# Gripping the strands of a bacterial acetyl transferase

An isoleucine on one strand of our target, a putative bacterial acetyl transferase, gets unusual attention. The starting design, a 90-residue minibinder, bonds to its backbone and gathers hydrophobic side chains around it.

Target sequence: MVFYSLEIIKIGSQSVISQKSYLCTGSHDFRDPTFNLIVKPITIGNGVWVATDCFIAPGVKIASNAVIGARSSVFKHIPAAMVAWGSPCKPHYLRKMNSEGSSEFGVRSSEL

Starting binder: GPHGPIRNINIPFKIKKSEKNKRRLIEFSDGTEIDVEIEDIDVDVTANVDADITITRKDDGSVEIIVTWIDKDTGENVELTITIIWEDDQ

Folding the sequences together gives this model.
């Protein structure tokens, strides 16, 4: 009999996950050596941009239109349309969206 | 910018060699599902859409999976790159 640990990642439309970003759904339960892993799905909403070399912890939800700055470590839910960065990652300000659906960033790329 | 006409999605999976069997399901909002099953070191990838799937085992033992398909809602070419990296159990 083979036991599988099902790890689910959900990615909404038009979202981008950049290189080296690690979506960690969880993989170990030190109390249970029999492969009963503690797994929590990761959900990425629509129009999300996850920049390079981020860590996304098990169970994290990144809501639609959020932006995650490069090299961020995300341990908690990121609200919709927030620009967030850091380790630990924190939302900083609301992303400005045009009526035409274009995003407008007021931060330099080096800060993300 | 991060939103060109081609969507690039990159997901590394770091898997310890003591973890014998893993299954990862990646679900997209257009209903596309990419199912990655790993049994020991063997990797099997399936998709519920008409997709091009390339699986390459590199010299260092890592596995690169490239899955491309057309997003039926937007018409864009989606390129999913999955990299499986085997870690020692220490």
């Amino acid at each position: 009999m083979v036991f599988y640990s099902l790890e689910i990642i959900k990615i909404g439309s038009q979202s981008v996950i950049s290189q080296k970003s690690y979506l960690c759904t969880g993989s170990h339960d030190f109390r249970d050596p029999t492969f009963n892993l503690i797994v929590k799905p990761i959900t990425i909403g629509n129009g999300v941009w996850v920049a390079t070399d981020c860590f996304i912890a098990p169970g994290v939800k990144i809501a639609s239109n959020a932006v995650i700055g490069a090299r961020s470590s995300v341990f908690k839910h990121i609200p919709a349309a927030m620009v967030a960065w850091g380790s630990p990652c924190k939302p900083h300000y609301l992303r400005k969206m045009n009526s035409e659906g274009s995003s407008e960033f007021g931060v330099r790329s080096s800060e993300l | 910018g991060p939103h060109g006409p081609i969507r690039n999605i990159n997901i590394p999976f770091k898997i310890k060699k003591s973890e014998k069997n893993k299954r990862r399901l990646i679900e997209f909002s257009d209903g596309t599902e990419i199912d990655v099953e790993i049994e020991d070191i063997d990797v099997d990838v399936t998709a519920n859409v008409d997709a091009d799937i390339t699986i390459t085992r590199k010299d260092d033992g890592s596995v690169e999976i490239i899955v491309t398909w057309i997003d039926k809602d937007t018409g864009e070419n989606v390129e999913l790159t999955i990299t499986i990296i085997w870690e020692d159990d220490q």

The structures and binding effects here are all computed estimates, which only experiments could confirm.

That isoleucine is target I11. The binder's second strand pairs with the target from S5 to I11, while its first strand meets the stretch around target I17. Each trial mutates the running best, initially the starting design, and mutations carry forward only where noted.

## Trial 1: N8G, I9A, L25E

Binder N8 grazes target V16 and I17, binder I9 rests against target I11 and I17, and binder L25 pairs its backbone with target E7 and I9. The variant is a poorer predicted binder, with no reliable placement. Trimming a hydrophobic contact, loosening a strand with glycine and adding charge could each contribute.

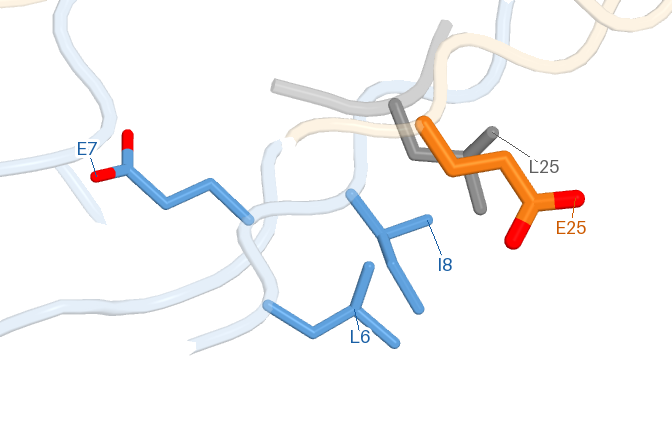
L25E near target L6, E7 and I8, with the old side chain gray, the new one orange and target residues blue. In every panel, a dashed line is a polar contact in that particular model; the text follows the consensus of the predictions, so the two can differ.

## Trial 2: S18D, R24H

Binder S18 brushes target F35, and binder R24 forms a salt bridge with target E7. The modelled interaction gets weaker, and the pose becomes uncertain. Histidine is short and mostly neutral, so it probably cannot keep the bridge, but S18D may matter too.

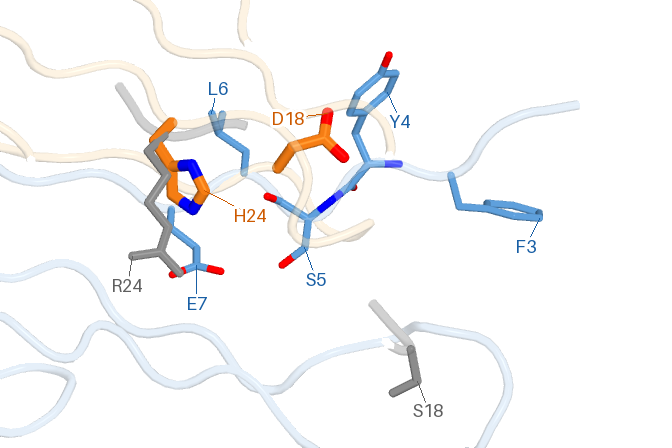
R24H and S18D, overlaid on the earlier pose, with target F3 through E7.

## Trial 3: R7M, I38T, E39A

Binder R7 hydrogen-bonds to the backbone of target G12 and S15. Binder I38 only skims target Y4, and E39 has no steady partner. These mutations are expected to reduce affinity sharply, and no clear pose emerges. Methionine cannot make arginine's side-chain bonds, though I38T could also disturb the binder's own sheet.

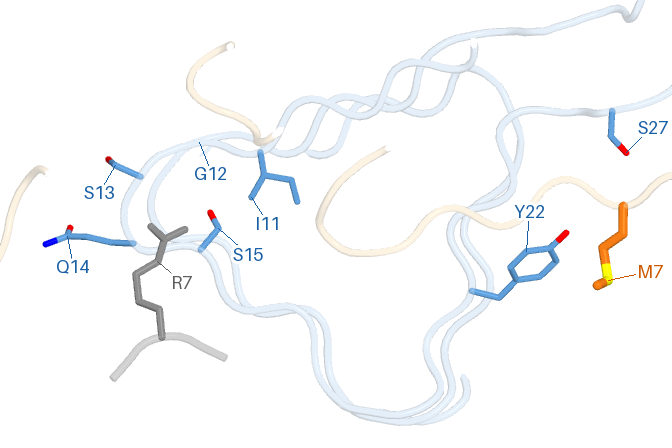
R7M, overlaid on the earlier pose, near target I11 through S15.

## Trial 4: N10L, R23H

Binder N10 hydrogen-bonds to the backbone of target I17 and touches target Q19. Binder R23 pairs with target S5 and E7 and leans on target L6. The result is a poorer predicted binder that finds no settled position. Leucine lacks asparagine's amide and histidine lacks arginine's reach, so either might be responsible.

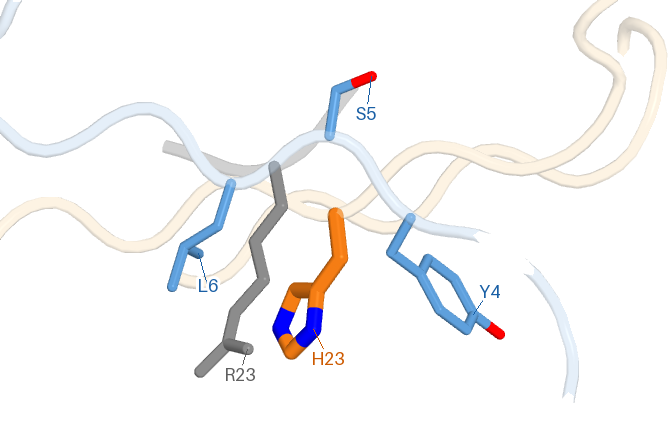
R23H beside target Y4, S5 and L6.

## Trial 5: R7E, R24I

Binder R7 bonds to the target's G12–S15 loop, and binder R24 pairs its charge with target E7. The modelled interaction gets much weaker, with no dependable pose. Glutamate cannot donate hydrogen bonds to backbone carbonyls, and isoleucine cannot form a salt bridge, but their separate costs are unknown.

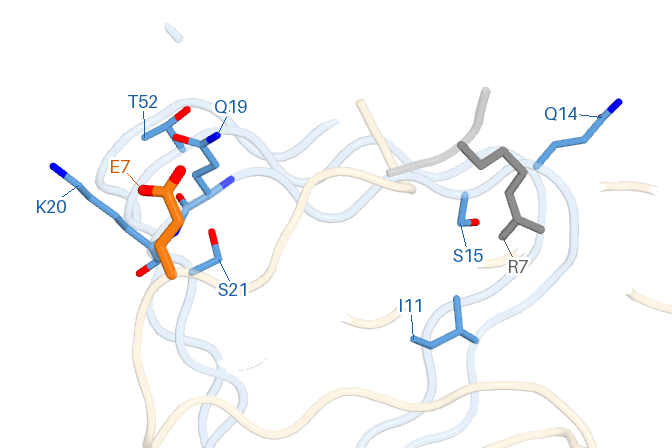
R7E, overlaid on the earlier pose, with target I11, Q14 and S15 among the residues shown.

## Trial 6: S18R, F28K

Binder S18 makes only glancing contact with target F35, while binder F28 lies against target I11. This is a far poorer predicted binder, and its placement is unresolved. A charged lysine is plausibly a bad substitute for a ring covering isoleucine.

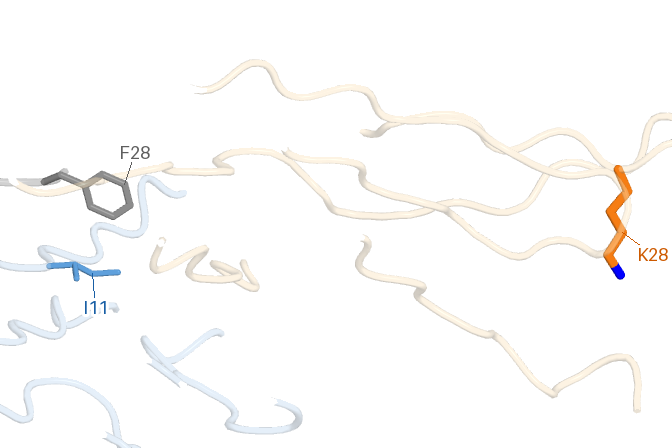
F28K, overlaid on the earlier pose, beside target I11.

## Trial 7: H3R, F13I, F28E

Binder H3 has no lasting target contact. Binder F13 touches target I9, and binder F28 touches target I11. The combination is expected to reduce affinity and yields no trustworthy pose. Both aromatic rings go at once, probably leaving the target's isoleucines less well covered.

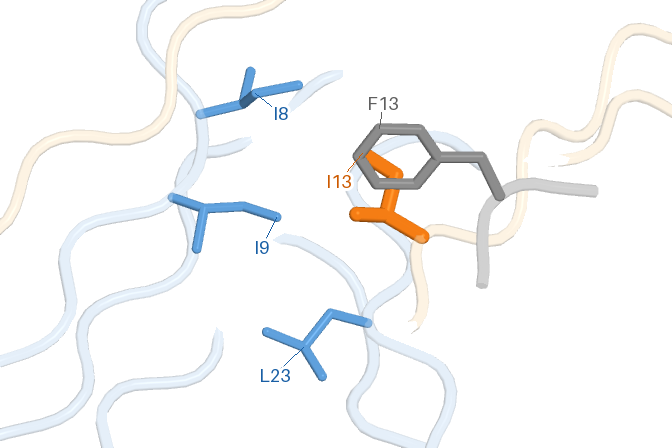
F13I near target I8, I9 and L23.

## Trial 8: I9E, L25V

Binder I9 nestles against target I11 and I17, and binder L25 supplies backbone pairing. The modelled interaction weakens greatly, leaving the pose in doubt. Valine generally suits strands, so a carboxylate among isoleucines is the likelier problem.

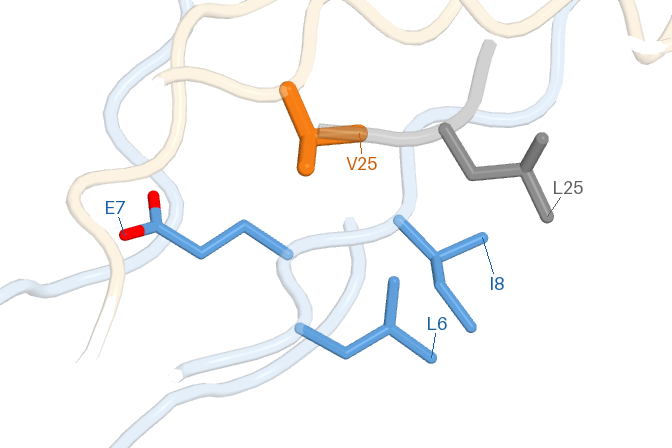
L25V, overlaid on the earlier pose, near target L6, E7 and I8.

## Trial 9: P2K, K20E, R24V

Binder P2 and K20 sit in loops without steady target partners, while binder R24 bridges to target E7. The variant is a poorer predicted binder with no convincing placement. Valine cannot keep the bridge, though the loop charges could also contribute.

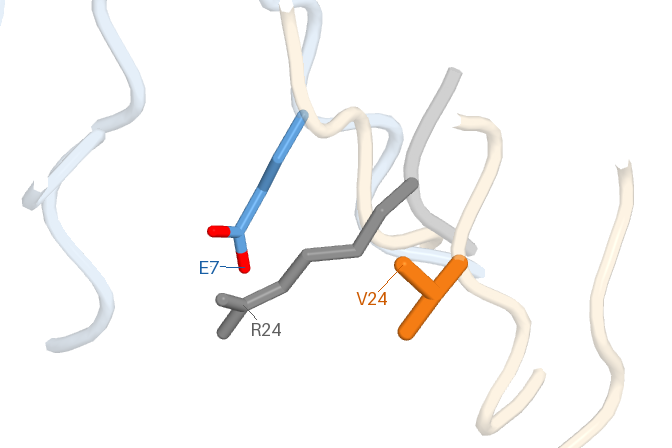
R24V, overlaid on the earlier pose, beside target E7.

## Trial 10: K14Y, R24K

Binder K14 lies against target Y22, and binder R24 engages target E7. The modelled interaction gets stronger, and both mutations enter the running best. The new tyrosine still touches target Y22, and the lysine keeps the salt bridge. Ring-to-ring packing might help, but the contacts are essentially unchanged and do not explain the gain.

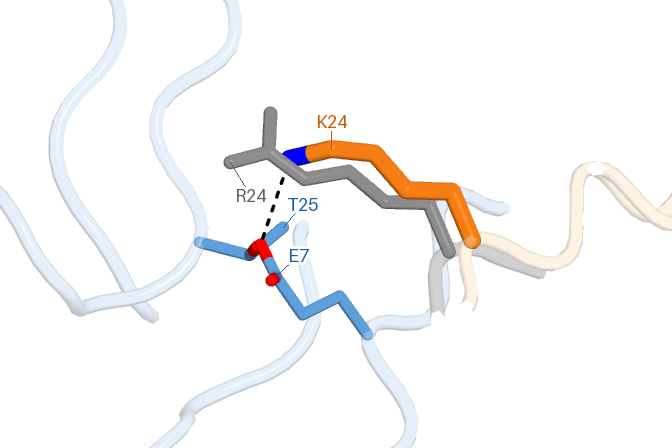
R24K with target E7 and T25.

## Trial 11: I11K, E27D

Binder I11 just reaches target I11. Binder E27 pairs with the backbone of target I9 and I11 and touches target K10. The pair is expected to reduce affinity greatly, and no firm pose remains. Lysine brings charge toward a hydrophobic patch, and aspartate tends to disfavor strands, so both are suspects.

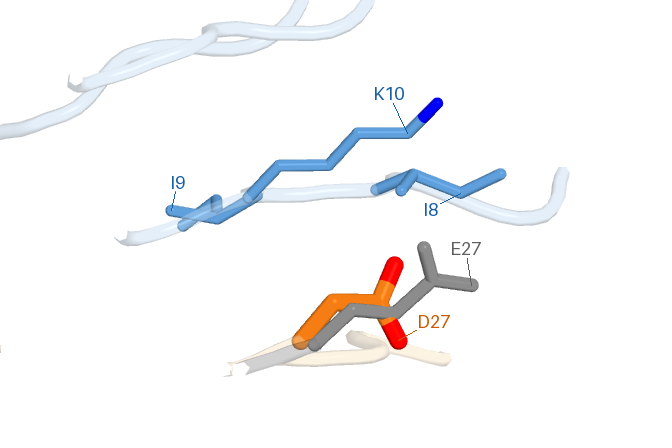
E27D, overlaid on the earlier pose, near target I8, I9 and K10.

## Trial 12: F13L, K24I, S29A

Binder F13 touches target I9, binder K24 bridges to target E7, and binder S29 bonds to the backbone of target I11 and S13. This makes a poorer predicted binder, without a secure pose. A ring, a charge and a hydroxyl disappear together, so this trial alone cannot assign blame.

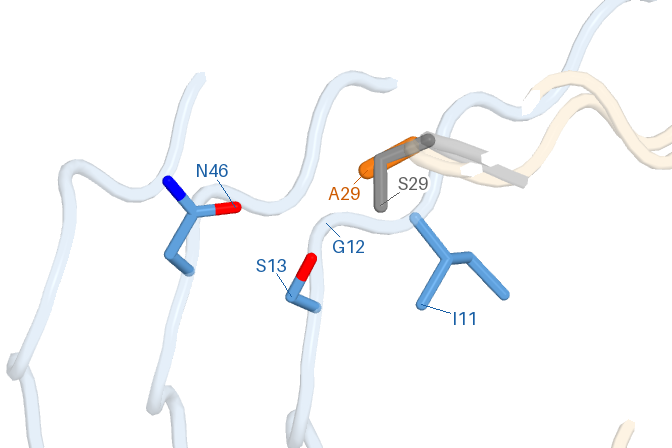
S29A near target I11, G12, S13 and N46.

## Trial 13: P12T, Y14K, K24I

Binder P12 rests on target S21 and Y22, binder Y14 also touches target Y22, and binder K24 holds the salt bridge to target E7. The modelled interaction gets much stronger, and all three mutations pass into the running best.

Binder T12 now makes backbone hydrogen bonds with target S21 and L23. Proline lacks a backbone NH, so replacing it plausibly lets the first strand pair further along the target, although no variant isolates P12T. Binder I11 gains contact with target I17 and L23, and binder N21 pairs with target Y4, which binder R23 no longer touches.

The restored binder K14 still meets target Y22. Binder I24 touches target E7 without a salt bridge, so that bridge appears dispensable here.

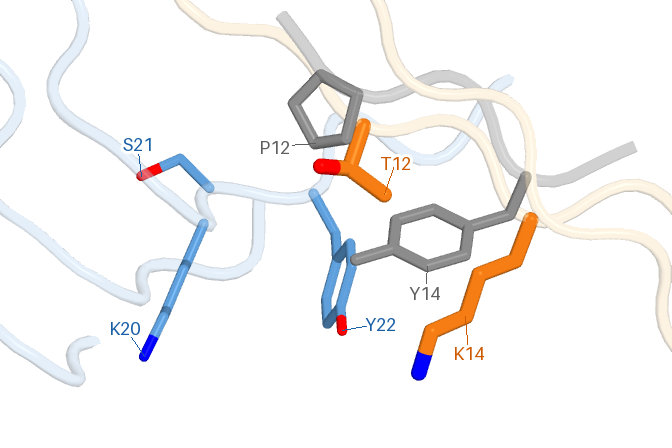
P12T and Y14K beside target K20, S21 and Y22.

## Trial 14: R7L, K14R, E27Q

Binder R7 bonds to target G12 and S15, binder K14 touches target Y22, and binder E27 touches target K10. Predicted affinity is about the same. Leucine gives up the loop bonds and rests on target Q14 and V16, perhaps compensating. Arginine keeps the Y22 contact, while glutamine keeps the backbone pairing but leaves K10. Binder I11 also loses target I17. Position 7 apparently need not be arginine in this design.

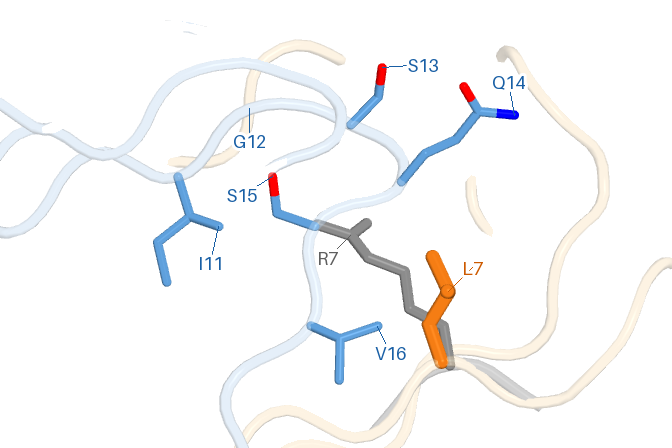
R7L beside target I11 through V16.

## Trial 15: I9M, L25F

Binder I9 sits against target I11 and I17, and binder L25 pairs with target E7 and I9. The variant is a far poorer predicted binder. Yet methionine keeps both contacts and adds target V16, and phenylalanine preserves the pairing. The contacts leave this unexplained, though the new shapes may fit less comfortably.

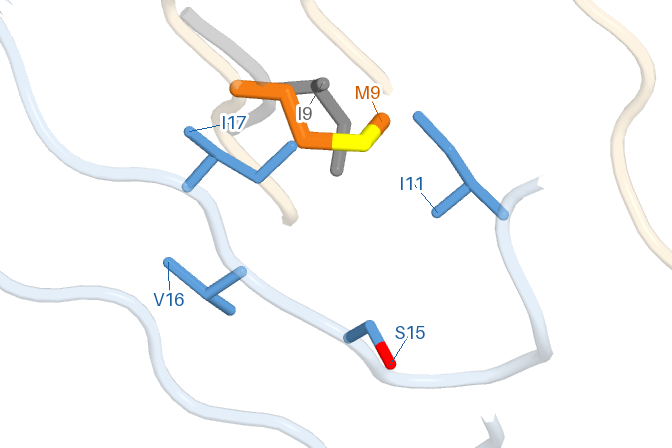
I9M among target I11, S15, V16 and I17.

## Trial 16: T12Q, F28Y

Binder T12 pairs with target S21 and L23, and binder F28 covers target I11. These mutations are expected to reduce affinity substantially. The pose shifts: glutamine keeps only its bond to L23, while tyrosine still meets I11. Binder R7, I11 and N21 lose their links to target G12, I17 and Y4, respectively. Losing strand-favoring threonine or adding a hydroxyl near the hydrophobic patch could be the cause.

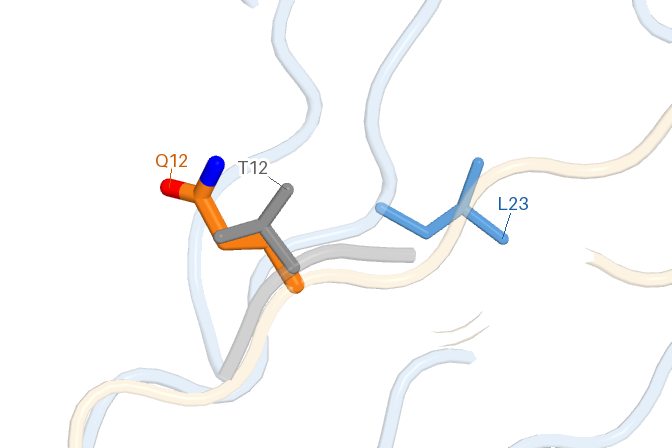
T12Q beside target L23, with the old binder overlaid on the new pose.

## Trial 17: E27L, E39K, E76P

Binder E27 pairs with target I9 and I11 and touches target K10. Binder E39 and E76 graze target M1 and Q14, respectively. The modelled interaction holds roughly steady. Leucine retains glutamate's contacts, lysine settles against M1, and proline has no stable partner. Position 27 seems to contribute more through its backbone than its charge.

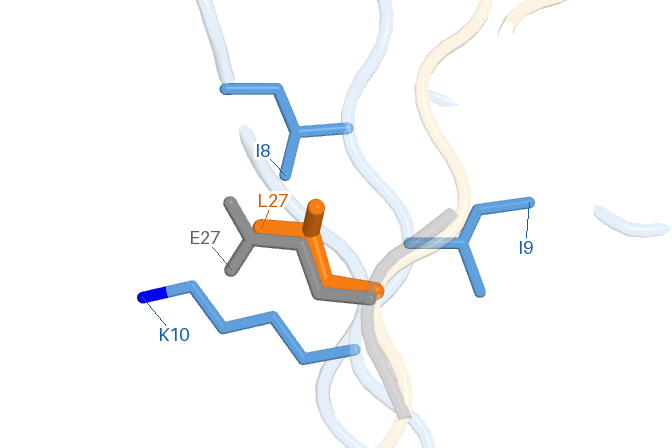
E27L alongside target I8, I9 and K10.

## Trial 18: S29A, S62T

Binder S29 pairs with target I11, touches target G12 and S13, and hydrogen-bonds to the S13 backbone. Binder S62 has no regular target contact. Expected affinity is essentially unchanged. Alanine loses only the S13 bond, and threonine gains no partner, suggesting that the S29 hydroxyl is optional.

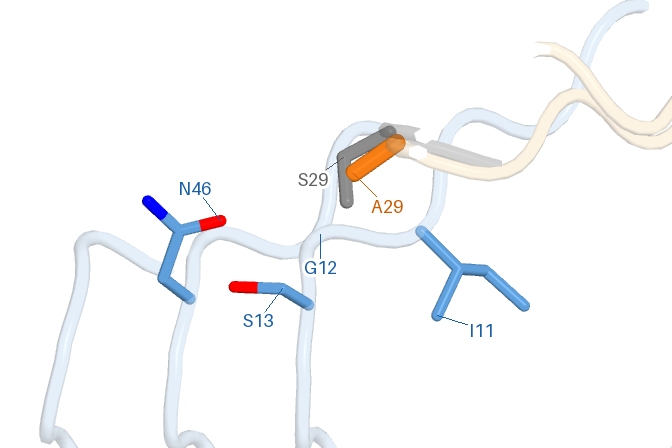
S29A with target I11, G12, S13 and N46.

## Trial 19: F13L, N21L, R23W

Binder F13 touches target I9 and T25. Binder N21 bonds to the backbone of target V2 and Y4, and binder R23 pairs with target S5 and E7 while leaning on target F3 and L6. The modelled interaction gets far weaker, with no reliable pose. A smaller side chain at 13, a missing amide at 21 or a bulky ring at 23 could each undermine the fit.

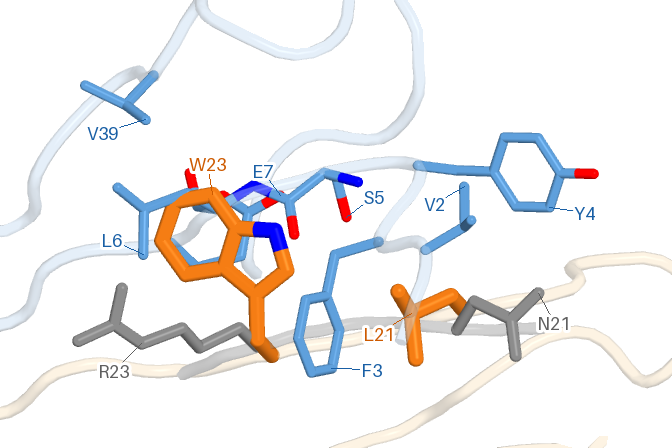
R23W and N21L, overlaid on the earlier pose, near target V2 through E7.

## What this target wants

The overall best comes from trial 13. It is a far better predicted binder than the start, with a confidently modelled interface, and differs from it only by P12T and R24I.

Final binder: GPHGPIRNINITFKIKKSEKNKRILIEFSDGTEIDVEIEDIDVDVTANVDADITITRKDDGSVEIIVTWIDKDTGENVELTITIIWEDDQ

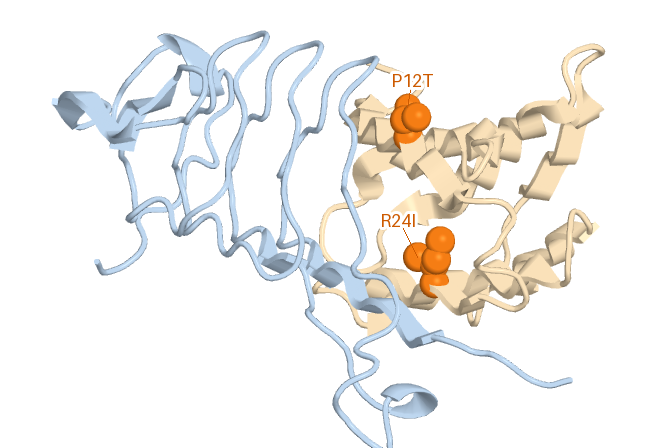
The final complex, with the target pale blue, the binder pale orange and side chains that differ from the start as orange spheres.

The predictions favor extensive backbone pairing. Binder N8, N10 and T12 bond with target I17, S21 and L23, while binder N21, R23, L25, E27 and S29 run along target Y4 to I11. Position 12 appears to want a strand-forming residue with a free backbone NH, such as threonine.

They also favor hydrophobic cover for target I9, I11, I17 and L23, supplied by binder I9, I11, F13, I26 and F28. Keep those shapes, along with binder N10, N21, R23 and L25, remembering that this evidence comes from combined mutations.

There is more latitude at binder positions 7 (arginine or leucine), 14 (lysine, arginine or tyrosine), 24 (no salt bridge required), 27 (glutamate, glutamine or leucine) and 29 (serine or alanine). The predictions argue against charge at binder positions 9, 11 and 28, against proline where the backbone must pair, and against assuming that any hydrophobic residue can stand in for another.